# Substitutions in a minibinder against a CPCC domain protein

The target was a cysteine-rich CPCC domain-containing protein from Burkholderiaceae.

Target sequence: MDLEYQCNCCDYFTVDARGEWEICPVCFWEDDGFGLDDLDSWSGANHGLTLRQARANFARIGACCEAMRSKVLPVEERGRYRYVPRQV

Starting binder: NLELRRREAKRRANRKRMARRLVDLIVEEYLKEGEKGVFSEEFYNIVYHDIKGGSKEALIDLKRNFVELAREEDFKADLMIEFFEIVLERALQ

Backbone model:
């Protein structure tokens, strides 16, 4: 798939539009319009998580948070999306 | 233009889901803390942080969905709409 926007939690290109509360299928982060210049702002749409926390969670458990582990796209299926890791 | 319609339907669904979440959040706050809690600075900031990153188009459509759902809920609908409009005005600045 060739989606325009990179998810700010998992760095897969899974988002059609920014700031539309779209749920990333890879990590289950809800896109509330915050970007990587807002790493430490808490997100109401994501139950008070910050992007810094969510990115660390994804690296550790493959989901934006523990509650979403059962909902995320399995690792072997993620290749359908473009992936460009970013350093933060 | 099937792909465009699919994307628009997804955005409409996401906006409706957010509107439902906001109605439920305000009802819960009212049941817990009453009108004083709903209009508190703390609760205002919680709701504001839920929506402040939304695009202008998304926020305008969110208002329409919110008003519809609040009236459907028929639990302090005028109060919920009054509160949401205050938050939304801030988010649209």
């Amino acid at each position: 798939m060739d989606l325009e926007y990179q998810c700010n939690c998992c760095d897969y290109f899974t988002v059609d539009a920014r700031g539309e509360w779209e749920i990333c299928p890879v990590c289950f982060w809800e896109d509330d319009g915050f970007g990587l210049d807002d790493l430490d702002s808490w997100s109401g749409a994501n139950h008070g998580l910050t992007l810094r926390q969510a990115r660390a969670n994804f690296a550790r458990i493959g989901a934006c948070c523990e509650a979403m582990r059962s909902k995320v796209l399995p690792v072997e299926e993620r290749g359908r999306y473009r992936y460009v890791p970013r350093q933060v | 233009n099937l792909e465009l319609r699919r994307r628009e339907a997804k955005r409409r669904a996401n906006r409706k889901r957010m509107a439902r979440r906001l109605v439920d959040l305000i009802v819960e706050e009212y049941l817990k803390e009453g009108e004083k809690g709903v209009f508190s600075e703390e609760f205002y900031n919680i709701v504001y942080h839920d929506i402040k990153g939304g695009s202008k188009e998304a926020l305008i459509d969110l208002k329409r969905n919110f008003v519809e759902l609040a009236r459907e809920e028929d639990f302090k609908a005028d109060l919920m709409i009054e509160f949401f409009e205050i938050v939304l005005e801030r988010a649209l600045q």

All structures and binding outcomes described here were predicted by computation rather than measured.

1. The starting binder served as the first parent. Its Arg17 hydrogen-bonded to the target's Trp21 backbone, lay against Ile23 and formed a salt bridge with Glu30, while its Ile46 grazed target Trp42. Arg17 to Glu with Ile46 to Tyr gave essentially no change in predicted binding. Glu17 held no steady contact, but Tyr46 rested against target Trp42, possibly compensating. The parent was kept.

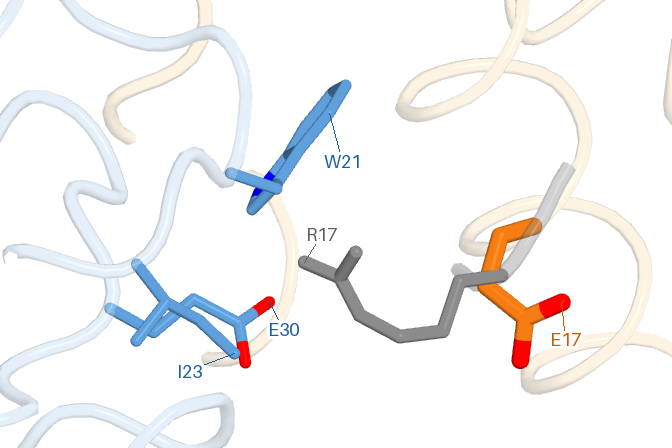
Arg17 to Glu, with the old side chain gray, the new one orange, and target Trp21, Ile23 and Glu30 blue. These views use one predicted model apiece and draw its polar contacts as dashes; the description keeps to bonds found in a majority of the models.

2. Arg17 to Pro was paired with Ala58 to Ile, both at positions touching target Trp21. Predicted affinity weakened sharply. The complex could not be modelled with confidence, perhaps because proline disrupted the binder's first helix.

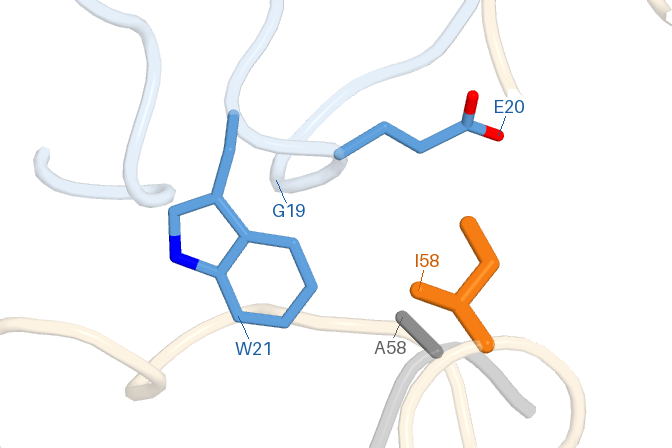
Ala58 to Ile beside target Gly19, Glu20 and Trp21.

3. Binder Lys10 formed salt bridges with target Asp16 and Glu22, and the loop residue Gly54 skimmed target Gly19, Trp21 and Asp32. With Lys10 to Arg and Gly54 to Ser, the binder was expected to bind much as before. Arg10 kept only the bridge to target Asp16, while Ser54 engaged target Gly19 and Trp21. Gains and losses may have cancelled, and neither substitution was retained.

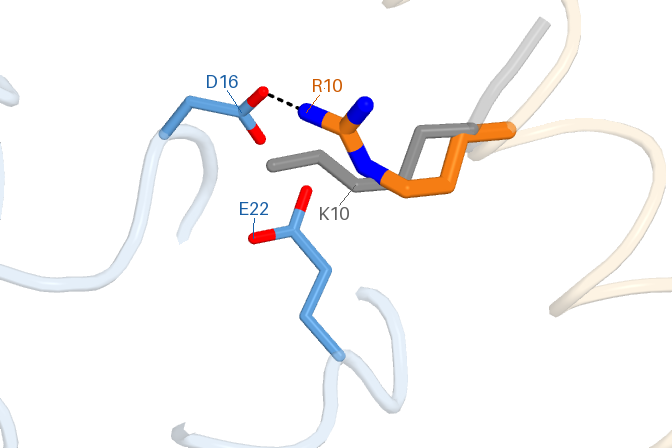
Lys10 to Arg with target Asp16 and Glu22.

4. Arg17 to Phe and Gly54 to Asn, at two positions bordering target Trp21, gave a worse predicted binder. Asn54 hydrogen-bonded to target Gly19 and Trp21, but Phe17 kept none of the arginine's contacts. Either that loss or crowding in the loop could have been responsible.

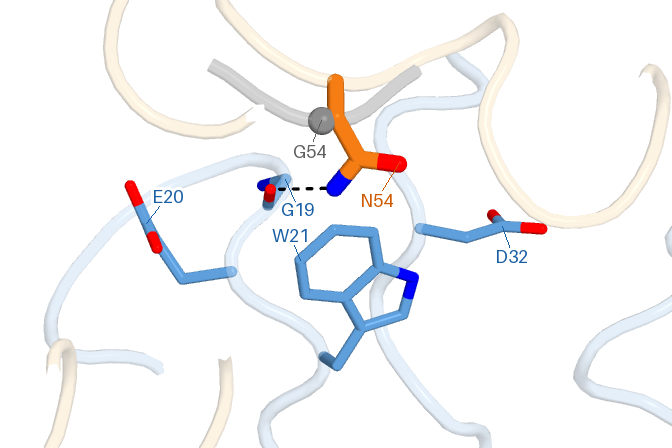
Gly54 to Asn among target Gly19, Glu20, Trp21 and Asp32.

5. Met18 to Arg and Leu59 to Phe replaced two hydrophobic neighbours of target Trp21. The pair weakened computed affinity. Phe59 lost contact, while Arg18 still touched the tryptophan and took over target Glu30 from binder Arg21. The new salt bridge therefore probably added little.

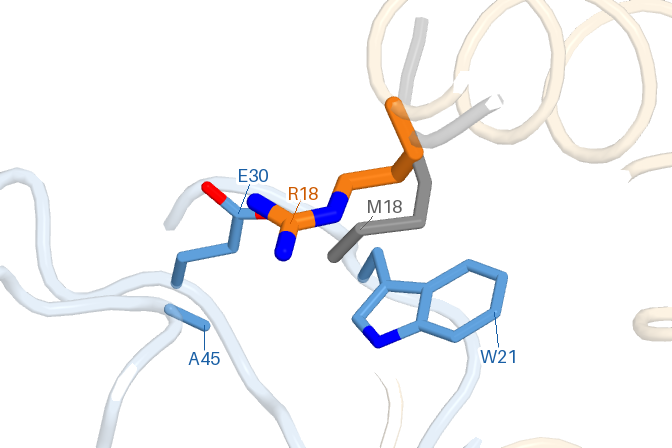
Met18 to Arg near target Trp21, Glu30 and Ala45.

6. Binder Arg17 and Arg21 both paired with target Glu30. With Arg17 to Leu and Arg21 to Tyr, the mutant was predicted to bind less avidly. Neither new residue made a lasting contact, suggesting a cost for leaving this carboxylate without a positive partner.

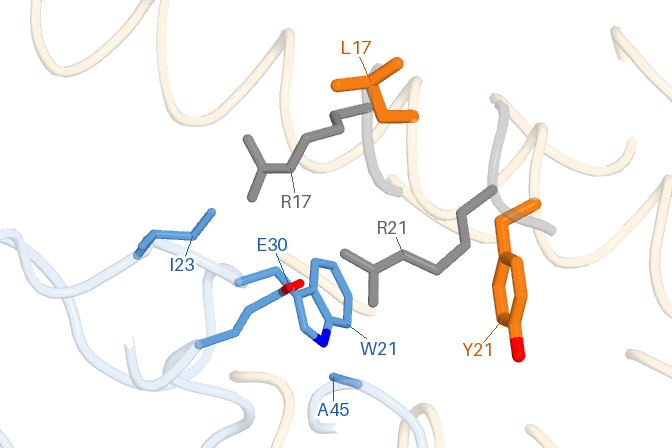
Arg21 to Tyr and Arg17 to Leu with target Trp21, Ile23, Glu30 and Ala45.

7. Binder Ser55 hydrogen-bonded to target Gly19 and Glu20. Ser55 to Gln, together with Arg17 to Tyr opposite target Glu30, made a worse binder in the prediction. Tyr17 disengaged and Gln55 only brushed target Arg18 and Gly19, so polar contacts lost at both sites were the likely cause.

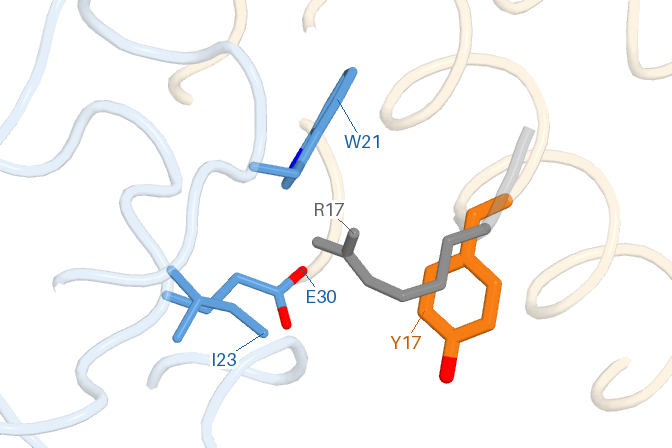
Arg17 to Tyr beside target Trp21, Ile23 and Glu30.

8. Binder Arg7 lay against target Asp16, and binder Ile51 scarcely reached target Trp21. Arg7 to Pro with Ile51 to Tyr lowered modelled affinity. Tyr51 gained packing against the tryptophan, but Pro7 lost the aspartate and, lacking an amide hydrogen, may have destabilized its helix.

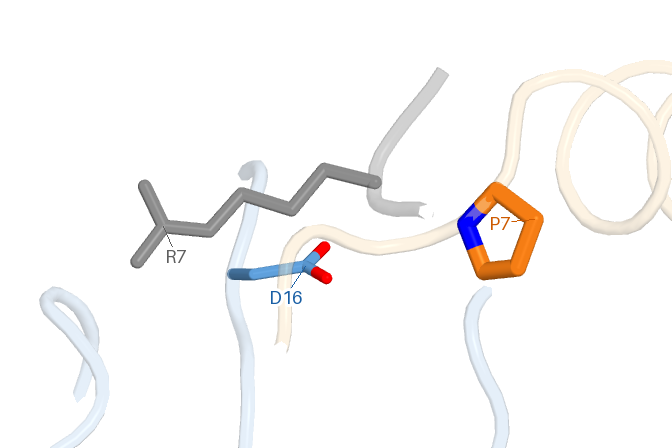
Arg7 to Pro next to target Asp16.

9. Binder Lys52 touched target Phe34, and binder Ala58 touched target Trp21. With Lys52 to Gln and Ala58 to Leu, the binder was expected to bind less avidly. Both contacts survived, and Leu58 also reached target Glu20, so the contacts did not explain the decline.

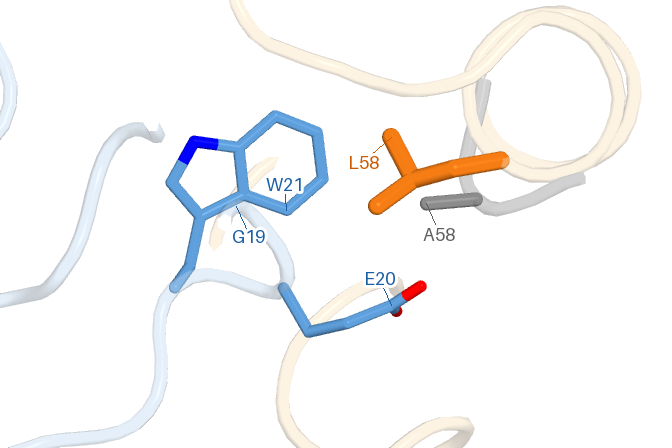
Ala58 to Leu with target Gly19, Glu20 and Trp21.

10. Binder His49, in the third helix, rested on target Trp42, as Lys52 did on target Phe34. His49 to Asn with Lys52 to Arg produced a far better predicted binder. Asn49 hydrogen-bonded to the target's Trp42 backbone. Arg52 stayed against target Phe34 and added a salt bridge to Asp38 and a hydrogen bond to Ser41, although the binder's bonds to target Ala45 were lost. Arginine's broad guanidinium group can serve several partners at once, which plausibly helped, but neither substitution was tested alone. This mutant became the parent.

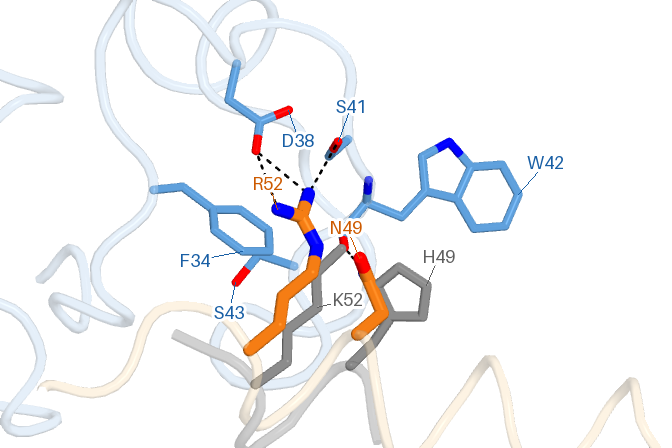
His49 to Asn and Lys52 to Arg with target Phe34, Asp38, Ser41, Trp42 and Ser43.

11. Arg21 to Tyr and Ala58 to Lys altered partners of target Glu30 and Trp21, respectively. Predicted affinity weakened. Tyr21 and Lys58 bonded to the target backbone at Gly44 and Gly19, but apparently could not repay the lost salt bridge and the lost bond between binder Ser55 and target Gly19.

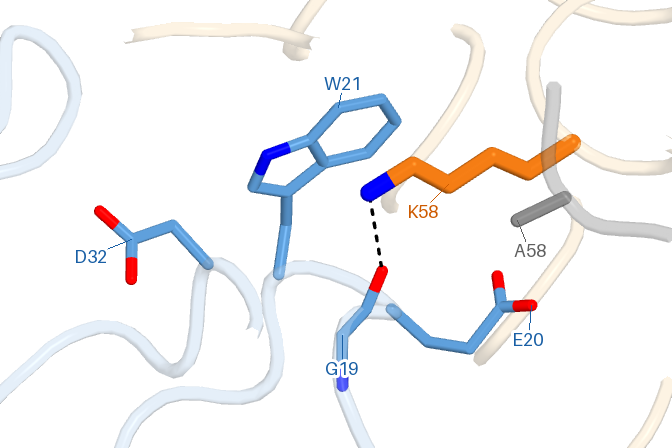
Ala58 to Lys among target Gly19, Glu20, Trp21 and Asp32.

12. Binder Ser55 held target Gly19 and Glu20, while Leu62, in the fourth helix, met target Trp21. With Ser55 to Gln and Leu62 to Ile, less avid binding was predicted. Ile62 preserved the packing, and Gln55 bonded to the target backbone at Arg18 and Gly19 but released Glu20. The short serine may fit that glutamate better.

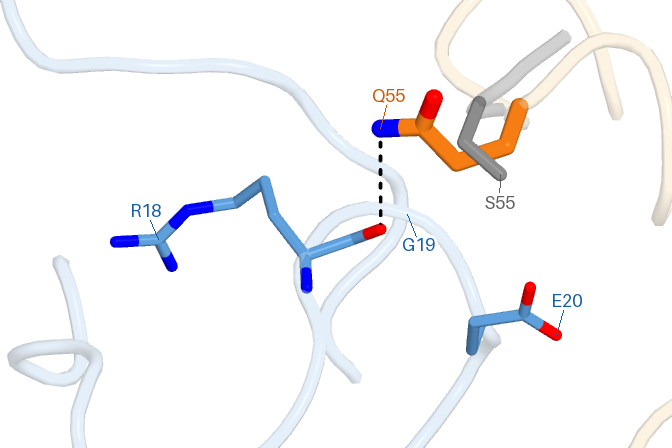
Ser55 to Gln near target Arg18, Gly19 and Glu20.

13. Binder Arg7 contacted target Asp16, and binder Arg52 engaged target Phe34, Asp38 and Ser41. Arg7 to Val with Arg52 to Tyr gave a far worse computed binder. No reliable binding arrangement emerged, possibly because two positive charges facing aspartates had been removed together.

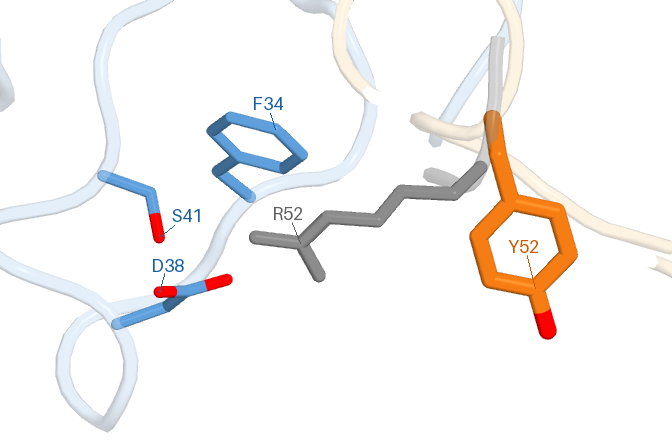
Arg52 to Tyr, superimposed on the parent's pose, with target Phe34, Asp38 and Ser41.

14. Binder Glu3 had no stable partner on the target, whereas binder Asn14 touched target Trp21. Glu3 to Met with Asn14 to Tyr reduced predicted affinity. Met3 remained unengaged and Tyr14 lay against target Trp21 and Glu22, leaving no evident cause among the contacts.

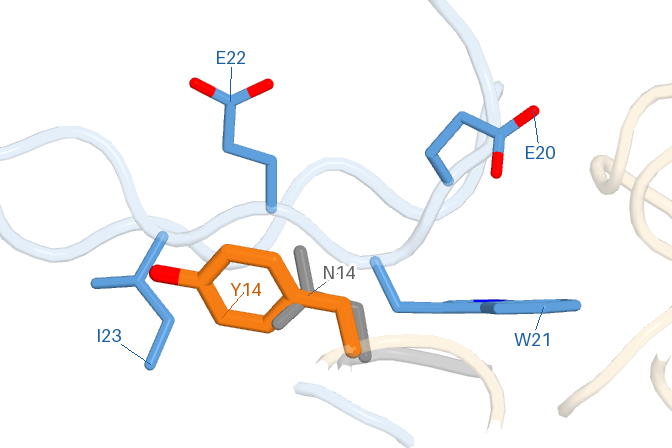
Asn14 to Tyr alongside target Glu20, Trp21, Glu22 and Ile23.

15. Binder Asn14 and Met18 both leaned on target Trp21. With Asn14 to Asp and Met18 to Arg, the mutant was expected to bind far less avidly. Arg18 touched target Trp21 and Ala45, but Asp14 made only glancing contacts, and binder Lys10 lost its bridge to target Asp16. Repulsion of the new carboxylate by target Glu20 and Glu22 may have contributed.

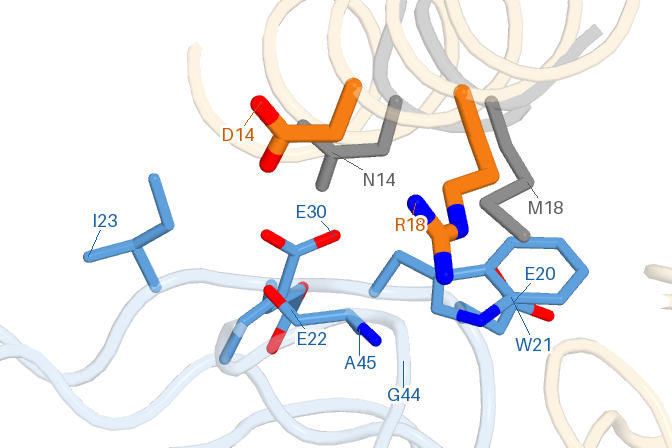
Asn14 to Asp and Met18 to Arg with target Glu20 through Ile23, Glu30, Gly44 and Ala45.

16. Met18 to Lys, against target Trp21, and Arg21 to Glu, opposite target Glu30, yielded a worse modelled binder. Lys18 kept the packing and bridged to target Glu30, but Glu21 placed a like charge nearby, which was probably unfavorable. Binder Ser55 also lost its hydrogen bonds to the target.

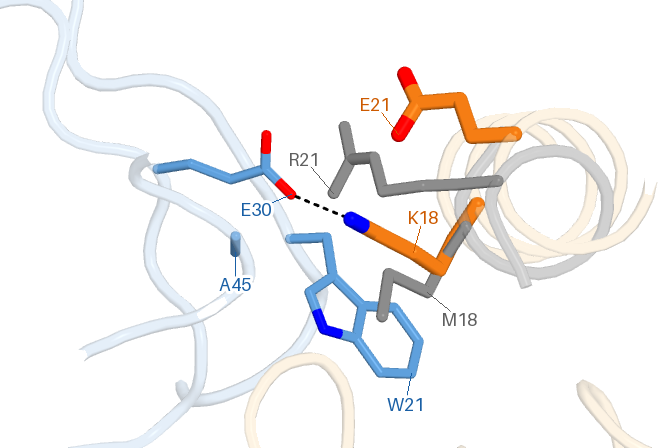
Met18 to Lys and Arg21 to Glu near target Trp21, Glu30 and Ala45.

17. Binder Asp50 bonded to the target's Gly44 backbone, and binder Gly54 still only skimmed target Gly19, Trp21 and Asp32. Asp50 to His with Gly54 to Ala improved predicted affinity. His50 kept that bond, settled against target Gly44 and bonded through its own backbone to target Trp21. Ala54 and binder Ile51 closed against the tryptophan, and Ala54 made a backbone hydrogen bond with target Asp32. Removing a negative charge near an acidic surface and adding a methyl group beside the ring could each have helped. This mutant became the parent.

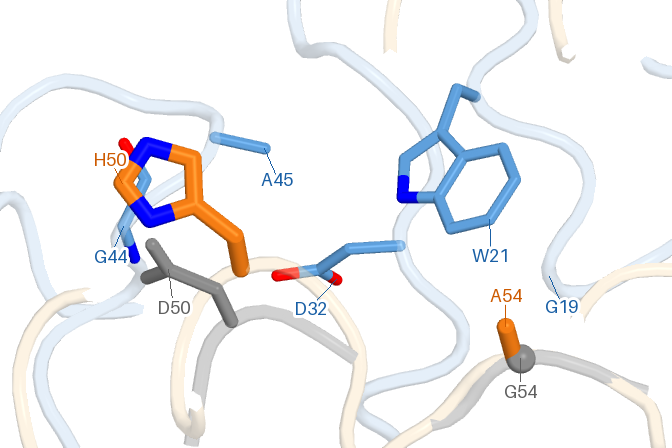
Asp50 to His and Gly54 to Ala with target Gly19, Trp21, Asp32, Gly44 and Ala45.

18. Binder Met18 and His50 both contacted target Trp21, and the histidine also held target Gly44. With Met18 to Lys and His50 to Gln, the binder was predicted to bind far less avidly. Lys18 again bridged to target Glu30, but hydrogen bonds to target Gly44 and Glu20 were lost at binder positions 50 and 55. Those losses, or the cost of partly burying a charge beside the tryptophan, may explain the fall.

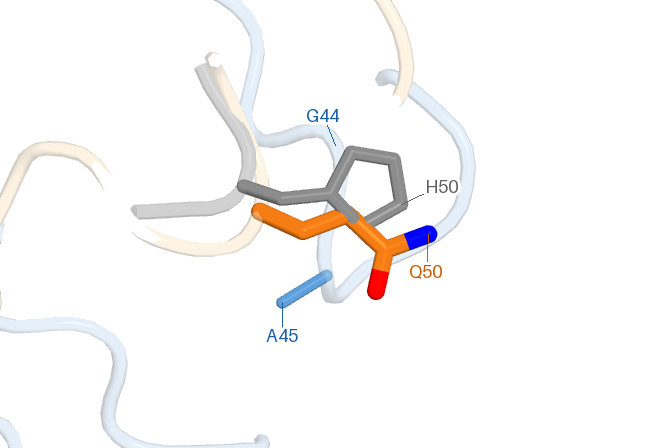
His50 to Gln beside target Gly44 and Ala45.

The best design was mutant 17, which carried His49 to Asn, Asp50 to His, Lys52 to Arg and Gly54 to Ala. It was predicted to bind far better than the starting binder, with a confidently modelled interface.

Final binder: NLELRRREAKRRANRKRMARRLVDLIVEEYLKEGEKGVFSEEFYNIVYNHIRGASKEALIDLKRNFVELAREEDFKADLMIEFFEIVLERALQ

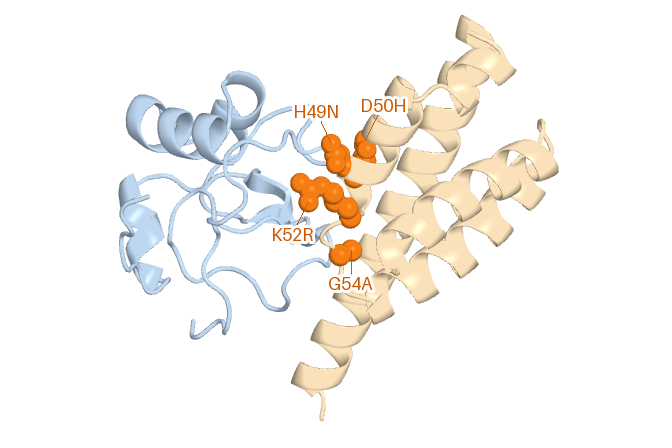
The final complex, with the target pale blue, the binder pale orange and the substituted side chains as orange spheres.

The predictions favored a binder that enclosed target Trp21 with modestly sized, mostly nonpolar side chains: Asn14, Met18, Ile51, Ala54, Ala58 and Leu62. Around this centre they favored positive residues facing the target's acids, with Arg7 and Lys10 at target Asp16, Lys10 also at target Glu22, Arg15 at target Glu20, and Arg17 and Arg21 at target Glu30. The gains arose in the third helix and its following loop, where Asn49 and His50 bonded to the target backbone and Arg52 combined packing, charge pairing and hydrogen bonding. Nearby, Ser55 supplied a short polar partner for target Glu20.

The predictions disfavored mutants with proline in the first helix, an acid at binder position 14 or 21, a positive charge at 18, glutamine at 55 or a larger residue at 58. Replacing Arg17 was tolerated only alongside Ile46 to Tyr. Because every substitution came in a pair, these preferences for individual positions remained inferences.